A tyrosine on one strand of the pistil-specific extensin-like protein, from a flowering plant, lies amid the site studied here. A 67-residue minibinder lays two of its three helices across that strand and the neighbouring strands and loops. Every structure and every effect on binding described here is a computer prediction, with nothing measured.

The target sequence is: PPTPTLPPRSFVAVQGVVYCKSCKYVGIPTLLGASPLSGAVVELKCKSSKIKEVLLTTTDKHGYFFVMAPKTVTSYGAHKCRISLVSSRLKKCKKATNLNFGAVGSPLFNPVPLTIGKLPYLIYSVGPFAFEAEKKCYPY

The starting binder is: MKTPEEELEELRQYIFRAFESMQESGVFNPAVARQLFENFLATVTDPEEKALLRERFERFLKEAERQ

Co-folded model of the target and the binder:
């Protein structure tokens, strides 16, 4: 029988989107009424046998982030990585929620290969994540 | 004050704008976009909304591949 082909080692990148939840739905896991959260700080933390890597990134105008893991982290080490919410710049939307594990740290799974600058990457998608207000609001 | 229907339409628009960010960043790929889309779709519980979003997403992919 033919020998199975294993994928080559690839570098790791992570993408996702962060929202600000509507205060109407504080405590409820819905993105109804949510808006993209620009300038949210997101952390990629990867542990290896020799080093602990921590990278911060911020979301763009559409709440999107894309972060490349350090070159010392390859696809076989992706299980040692977590993505989590760090902070929001929006005063009315500062409480991190655990939607899709954003507060405790989201694992990485189900990657897609993509060549970036002639280097092989596996792109992991996480989230969507969300911050919310401290207190629920009520419409009148 | 926004109605639930208006809130839902806005949400439909916002996922589409994340794909614009991917295009602007040079990391757009249909499979990568689908990955992001499916994660968003998992937060949606209404099956009719899921179907509408899938239809819009597939149309978007078709349009993006022509460019």
């Amino acid at each position: 029988p033919p020998t199975p082909t294993l994928p080559p080692r690839s570098f790791v990148a992570v993408q996702g989107v962060v929202y600000c939840k509507s205060c109407k739905y504080v405590g409820i896991p819905t993105l109804l009424g949510a808006s993209p959260l620009s300038g949210a700080v997101v952390e990629l933390k990867c542990k290896s046998s020799k080093i602990k890597e921590v990278l911060l990134t911020t979301t763009d105008k559409h709440g999107y982030f894309f972060v490349m893991a350090p070159k010392t982290v390859t696809s076989y080490g992706a299980h040692k990585c977590r993505i989590s919410l760090v902070s929001s710049r929006l005063k009315k939307c500062k409480k991190a929620t655990n939607l899709n594990f954003g507060a405790v740290g989201s694992p990485l799974f189900n990657p897609v290969p993509l060549t970036i600058g002639k280097l092989p990457y596996l792109i992991y998608s996480v989230g969507p994540f969300a911050f919310e207000a401290e207190k629920k609001c009520y419409p009148y | 004050m926004k109605t639930p229907e208006e809130e839902l339409e806005e949400l439909r628009q916002y996922i589409f704008r994340a794909f614009e960010s991917m295009q602007e960043s040079g990391v757009f790929n249909p499979a990568v976009a689908r990955q992001l889309f499916e994660n968003f779709l998992a937060t949606v519980t209404d099956p009719e909304e899921k179907a509408l979003l899938r239809e819009r997403f597939e149309r978007f992919l078709k349009e993006a591949e022509r460019q």

That tyrosine is the target's Tyr64. Each candidate makes a few swaps in the binder and is compared with the reference, the best design so far, which at first is the starting binder.

What happens with threonine in place of Glu7 and asparagine in place of Val32? Glu7, on helix 1, forms a salt bridge with target Lys24 and a hydrogen bond with target Tyr25, while Val32, on helix 2, rests against target Val112 and Ile123. The candidate scores below the reference. Asn32 keeps the valine's contacts, but the short, neutral Thr7 loses both polar links, which is the likelier cost.

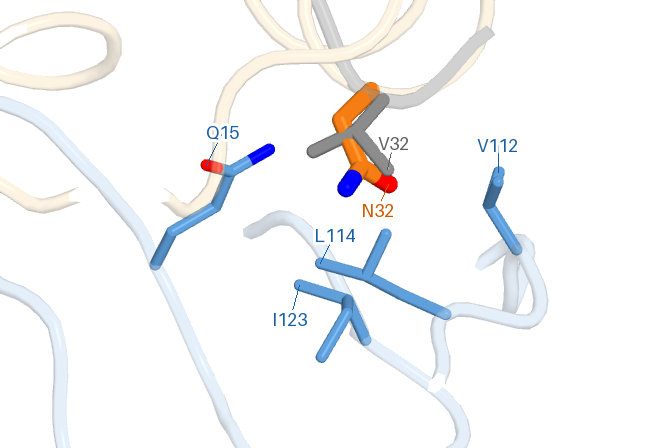
Asparagine (orange) in place of Val32 (gray), with target Gln15, Val112, Leu114 and Ile123 in blue. Dashes in these pictures mark polar contacts in a single prediction; some don't hold up in repeat predictions, and the text doesn't count them.

How does the binder fare with aspartate in place of both Glu7 and Glu20, and leucine in place of Glu24? Besides the polar links at position 7, this involves Glu20, which leans on target His62, and Glu24, which grazes target Lys61. The modelled interaction is essentially unchanged, and the reference stays. Asp7 retains the salt bridge and hydrogen bond, suggesting that a shorter acid can serve. Positions 20 and 24 draw away from the target at no evident cost.

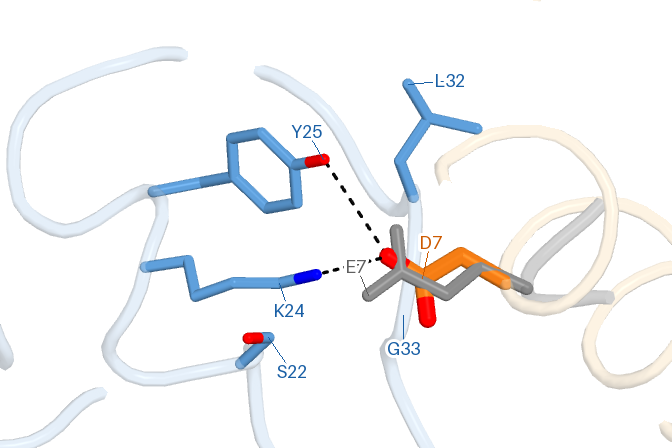
Aspartate in place of Glu7, with target Lys24, Tyr25, Leu32 and Gly33.

What follows from leucine in place of Ile15 and tyrosine in place of Phe60? Ile15, on helix 1, only brushes target Tyr19, and Phe60, on helix 3, has no lasting contact with the target. This candidate is a better predicted binder and becomes the reference, carrying both swaps forward. Neither new residue adds a contact itself, but binder Leu11 now reaches target Tyr19 and Ala34, and binder Ala18 meets target Tyr64. Helix 1 may be better seated, though neither swap can be credited alone.

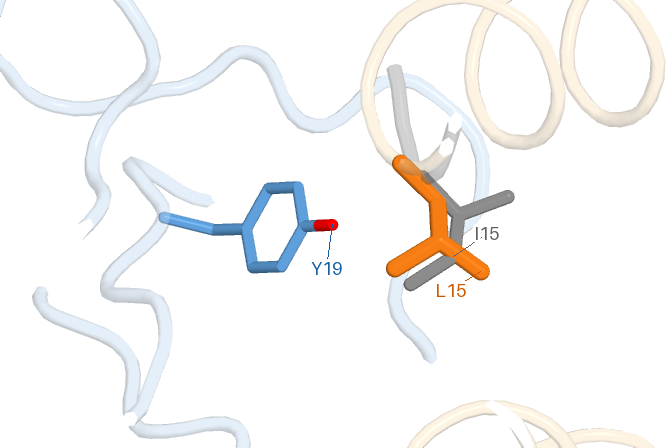
Leucine in place of Ile15, beside target Tyr19.

What about asparagine in place of Arg17, isoleucine in place of Met22 and aspartate in place of Thr43? On helix 1, Arg17 lies against target His62 and Met22 against target Tyr64; on helix 2, Thr43 touches target Leu31 and Pro128. The modelled interaction gets much weaker. Asn17 and Ile22 keep their partners, but Asp43 loses contact, and the binder's Leu11 and Ala18 part from target Ala34 and Tyr64, respectively. A charge may suit the nonpolar patch poorly, and branched isoleucine may shift helix 1.

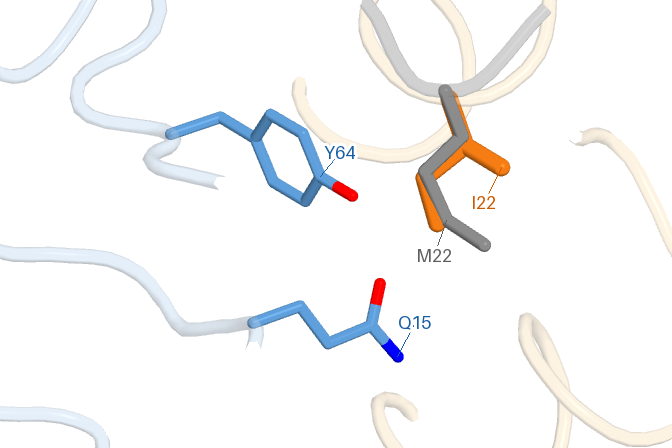
Isoleucine in place of Met22, with target Gln15 and Tyr64.

Suppose the binder has phenylalanine in place of Leu11, valine in place of Ala18 and arginine in place of Val27: what then? Leu11 nestles among target Tyr19, Leu31 and Ala34, Ala18 touches target Tyr64, and Val27, in the loop after helix 1, meets target Phe66. The result scores far below the reference. Phe11 misses target Ala34, Val18 adds target Val17, and Arg27 stays on target Phe66. These small changes do not explain the drop, although all three larger side chains could crowd the interface.

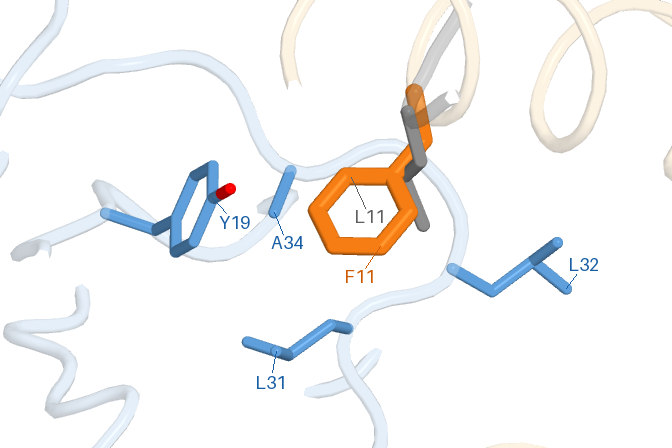
Phenylalanine in place of Leu11, with target Tyr19, Leu31, Leu32 and Ala34.

What is the effect of methionine in place of Ser21 and threonine in place of Leu36? Ser21, on helix 1, hydrogen-bonds to target Asp60 and touches target Tyr64. Leu36, on helix 2, covers target Gln15, Gly16, Val17 and Tyr64. This is a far poorer predicted binder. The prediction yields no reliable placement on the target, so new contacts cannot be read. Plausibly methionine is too bulky and cannot supply the hydrogen bond, while threonine covers too little of the strands.

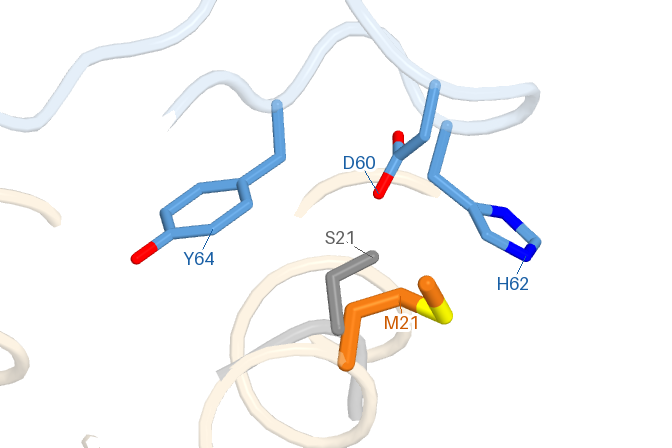
Methionine in place of Ser21, with target Asp60, His62 and Tyr64.

Where do glutamine in place of Glu7, serine in place of Tyr14 and arginine in place of Gln35 lead? Glu7 holds target Lys24 and Tyr25, and Tyr14 lies over target Ser35 and Pro36. Gln35, on helix 2, hydrogen-bonds to the backbone of target Asn110 and touches target Val112. The modelled interaction gets weaker. Arg35 preserves those contacts and Ser14 finds a hydrogen bond to target Tyr19, but Gln7 loses both polar links. The missing negative charge is again a suspect.

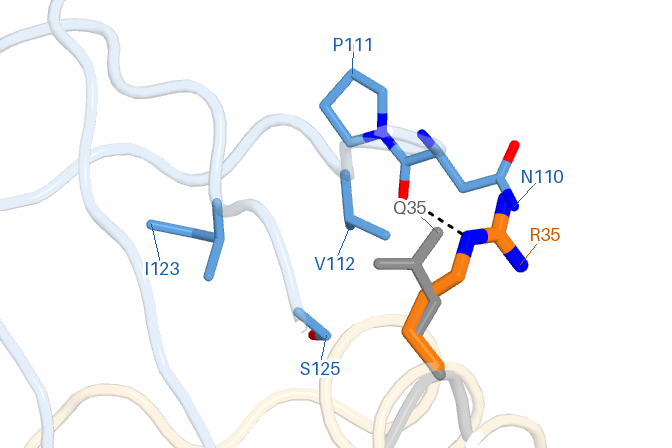
Arginine in place of Gln35, with target Asn110, Val112 and Ser125.

How do phenylalanine in place of Met22 and valine in place of Asn29 compare? Met22 sits on target Tyr64, and the loop residue Asn29 on target Leu114. Together the swaps score well below the reference. Both contacts survive, and Phe22 also reaches target Gln15. However, the helix 1 contacts that slipped with Ile22 slip again, and binder Val32 loses its backbone hydrogen bond with target Gln15. The rigid ring may displace its neighbours where flexible methionine fits between them.

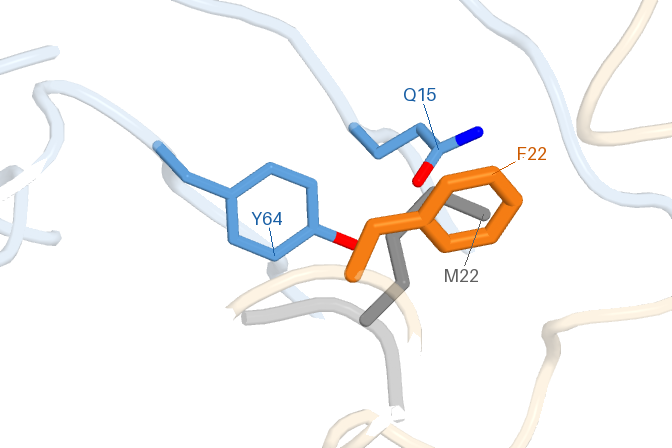
Phenylalanine in place of Met22, with target Gln15 and Tyr64.

What comes of aspartate in place of Glu20 and lysine in place of Asn39? Glu20 now only skims target His62, whereas Asn39, on helix 2, hydrogen-bonds to the backbone of target Ser125. The candidate is a poorer predicted binder. Lys39 stretches along target Ser125, Val126 and Gly127 without that bond, and helix 2 contacts rearrange. Since Asp20 was tolerated earlier, the lysine is the more probable cause.

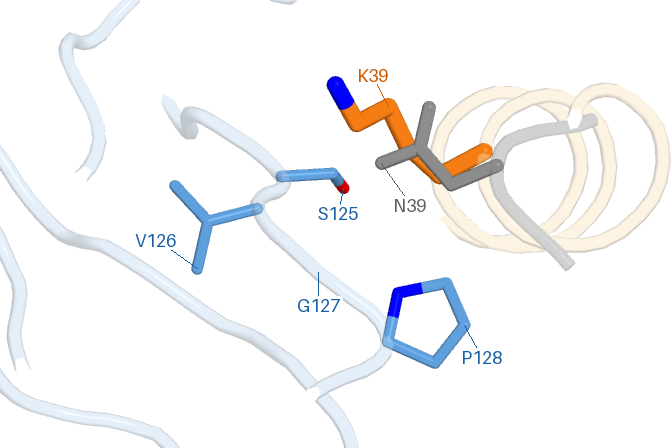
Lysine in place of Asn39, with target Ser125, Val126, Gly127 and Pro128.

And with lysine in place of Arg17, glycine in place of Ser21 and aspartate in place of Gln35? Arg17 touches target His62, Ser21 bonds to target Asp60, and Gln35 bonds to the backbone of target Asn110. This combination scores below the reference. Lys17 keeps its contact, but both hydrogen bonds vanish, and binder Glu24 ends up near the like-charged target Asp60. Those changes could account for the decline, and glycine may also loosen the helix.

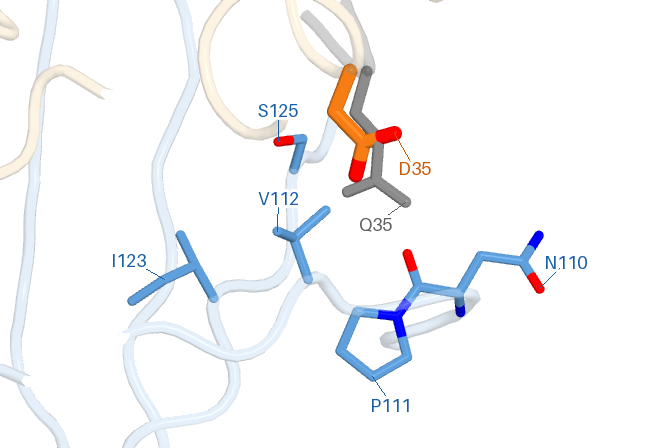
Aspartate in place of Gln35, with target Asn110, Val112 and Ser125.

What do glutamine in place of Glu7 and alanine in place of Leu15 do? Glu7 pairs with target Lys24 and Tyr25, while Leu15 is just within reach of target Tyr19. The modelled interaction weakens. Gln7 loses both polar links and hardly meets the target, and binder Leu11 leaves target Ala34. Glutamine has nearly the shape of glutamate, so charge seems to matter, though the smaller Ala15 may contribute.

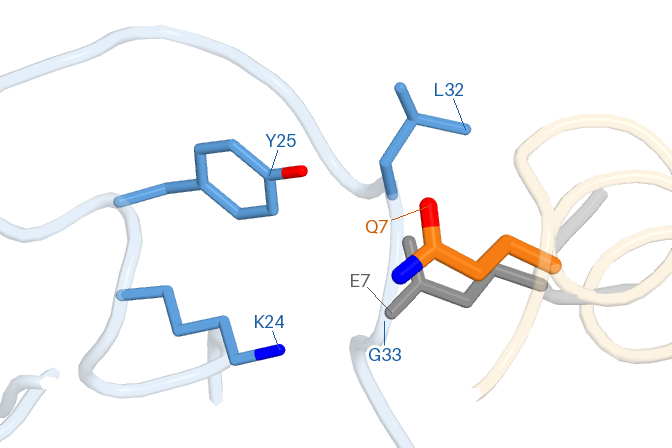
Glutamine in place of Glu7, with target Lys24, Tyr25, Leu32 and Gly33.

What if there is arginine in place of Glu7, phenylalanine in place of Tyr14 and tyrosine in place of Asn39? The original residues engage, in turn, target Lys24 and Tyr25, target Ser35 and Pro36, and the backbone of target Ser125. The candidate falls far below the reference. No dependable bound arrangement emerges, so any reason is conjecture: Arg7 would face a positive lysine, and Tyr39 would put a large ring where a small amide sat.

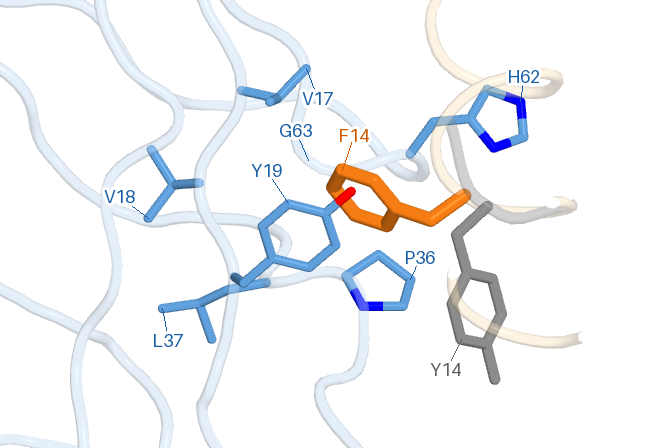
Phenylalanine in place of Tyr14, with target Tyr19, Pro36 and His62.

How does the design respond to serine in place of Pro4 and valine in place of Met22? Pro4, early in helix 1, makes glancing contact with target Leu32, and Met22 rests on target Tyr64. It becomes a much poorer predicted binder. Both positions touch what they did before, yet binder Leu11 leaves target Tyr19 and Ala34, and binder Ala18 leaves target Tyr64. Such slippage accompanies every replacement of Met22, suggesting that methionine helps position the helix.

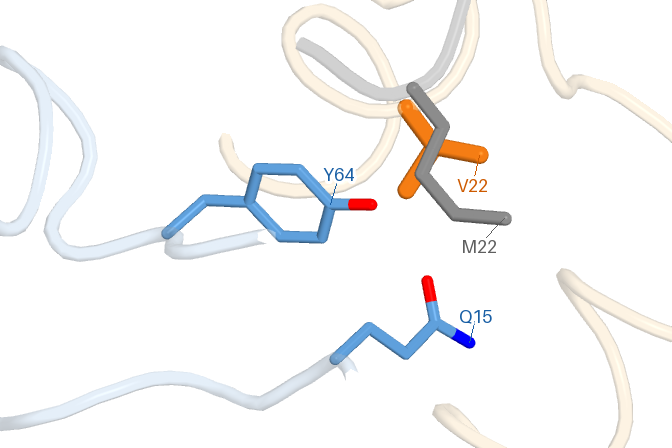
Valine in place of Met22, with target Gln15 and Tyr64.

What results from histidine in place of Tyr14, leucine in place of Ser25 and arginine in place of Leu52? Tyr14 covers target Ser35 and Pro36, while Ser25, on helix 1, and Leu52, on helix 3, make no consistent target contact. The modelled interaction gets stronger, and all three swaps pass into the new reference. His14 retains only target Pro36, Arg52 stays clear of the target, and Leu25 now lies against target Tyr64. Extra nonpolar cover for that ring is a plausible reason, though the leucine is not tested alone.

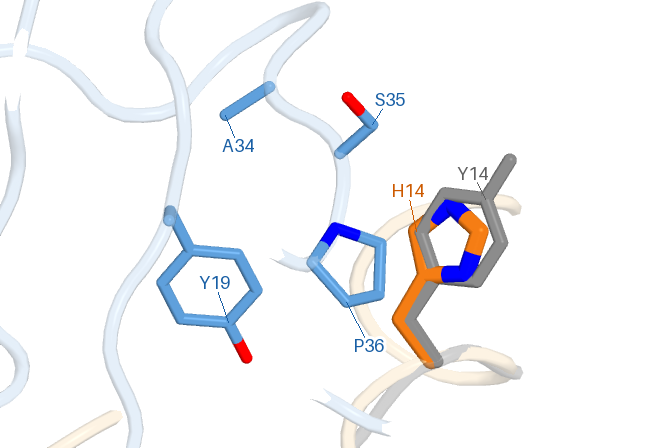
Histidine in place of Tyr14, with target Tyr19, Ser35 and Pro36.

What is the outcome of glutamate in place of both Pro4 and Arg17, with asparagine in place of Gln35? Pro4 grazes target Leu32, Arg17 touches target His62, and Gln35 hydrogen-bonds to target Asn110 and Ser125 while touching target Val112. The candidate scores about level with the reference, which is retained. Glu4 settles on target Leu32, and Glu17 still meets target His62, so a positive charge seems unnecessary there. Asn35 keeps only the bond to the target Asn110 backbone, and binder Asn39 loses its own bond. Gains and losses may offset each other.

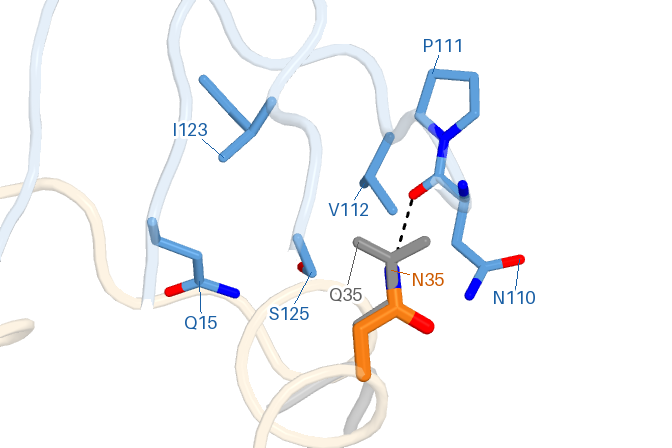
Asparagine in place of Gln35, with target Asn110, Val112 and Ser125.

What happens with phenylalanine in place of Leu11, glutamine in place of Arg17 and histidine in place of Asn39? Leu11 fits among target Tyr19, Leu31 and Ala34, Arg17 leans on target His62, and Asn39 bonds to the target Ser125 backbone. The modelled interaction gets far weaker. This is despite a new backbone hydrogen bond between Gln17 and target His62, and bonds from His39 to the backbone of target Ser125 and Gly127. Phe11 again misses target Ala34, and binder Ala31 and Leu36 each lose some packing. The rings may be too bulky for a close fit.

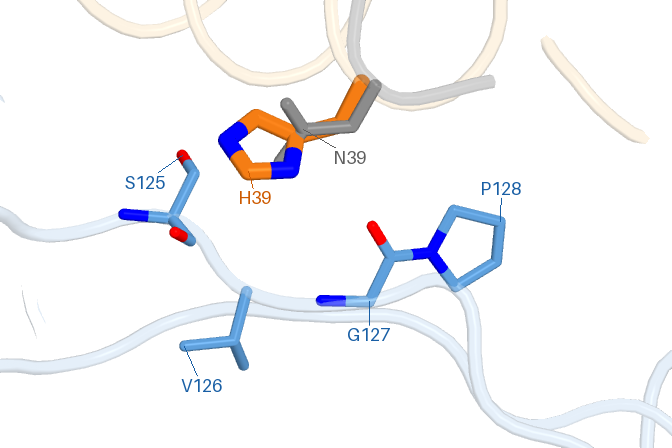
Histidine in place of Asn39, with target Ser125, Val126, Gly127 and Pro128.

The best design overall carries His14, Leu15, Leu25, Arg52 and Tyr60. It scores above the starting binder, and its interface is predicted with confidence.

Its sequence is: MKTPEEELEELRQHLFRAFESMQELGVFNPAVARQLFENFLATVTDPEEKARLRERFERYLKEAERQ

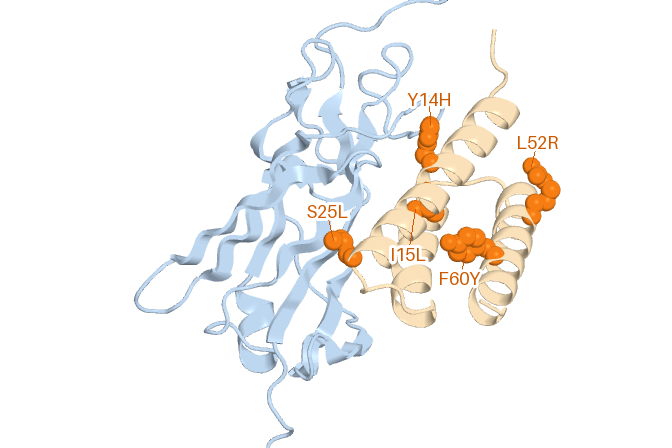
The whole final complex, with the target in pale blue, the binder in pale orange and the side chains that differ from the start as orange spheres.

Because the swaps come in groups, what this target wants at any one position is an inference. The predictions favor close, largely nonpolar packing around target Tyr64, supplied by the binder's small Ala18, flexible Met22, Leu25 and Leu36. They favor leucine at binder position 11, among target Tyr19, Leu31 and Ala34, with Leu15 nearby. For polar contacts, they favor an acid at binder position 7 facing target Lys24 and Tyr25, serine at 21 for target Asp60, an amide at 35 for the target Asn110 backbone, and asparagine at 39 beside target Ser125. Binder positions 4, 17 and 20 appear more forgiving, and histidine serves at 14.

The predictions argue against a neutral or positive residue at binder position 7, phenylalanine at 11, branched or aromatic side chains at 22, a charge at 35 and larger residues at 39. Added contacts alone are a poor guide, since the favored designs are those that keep the existing packing while extending it.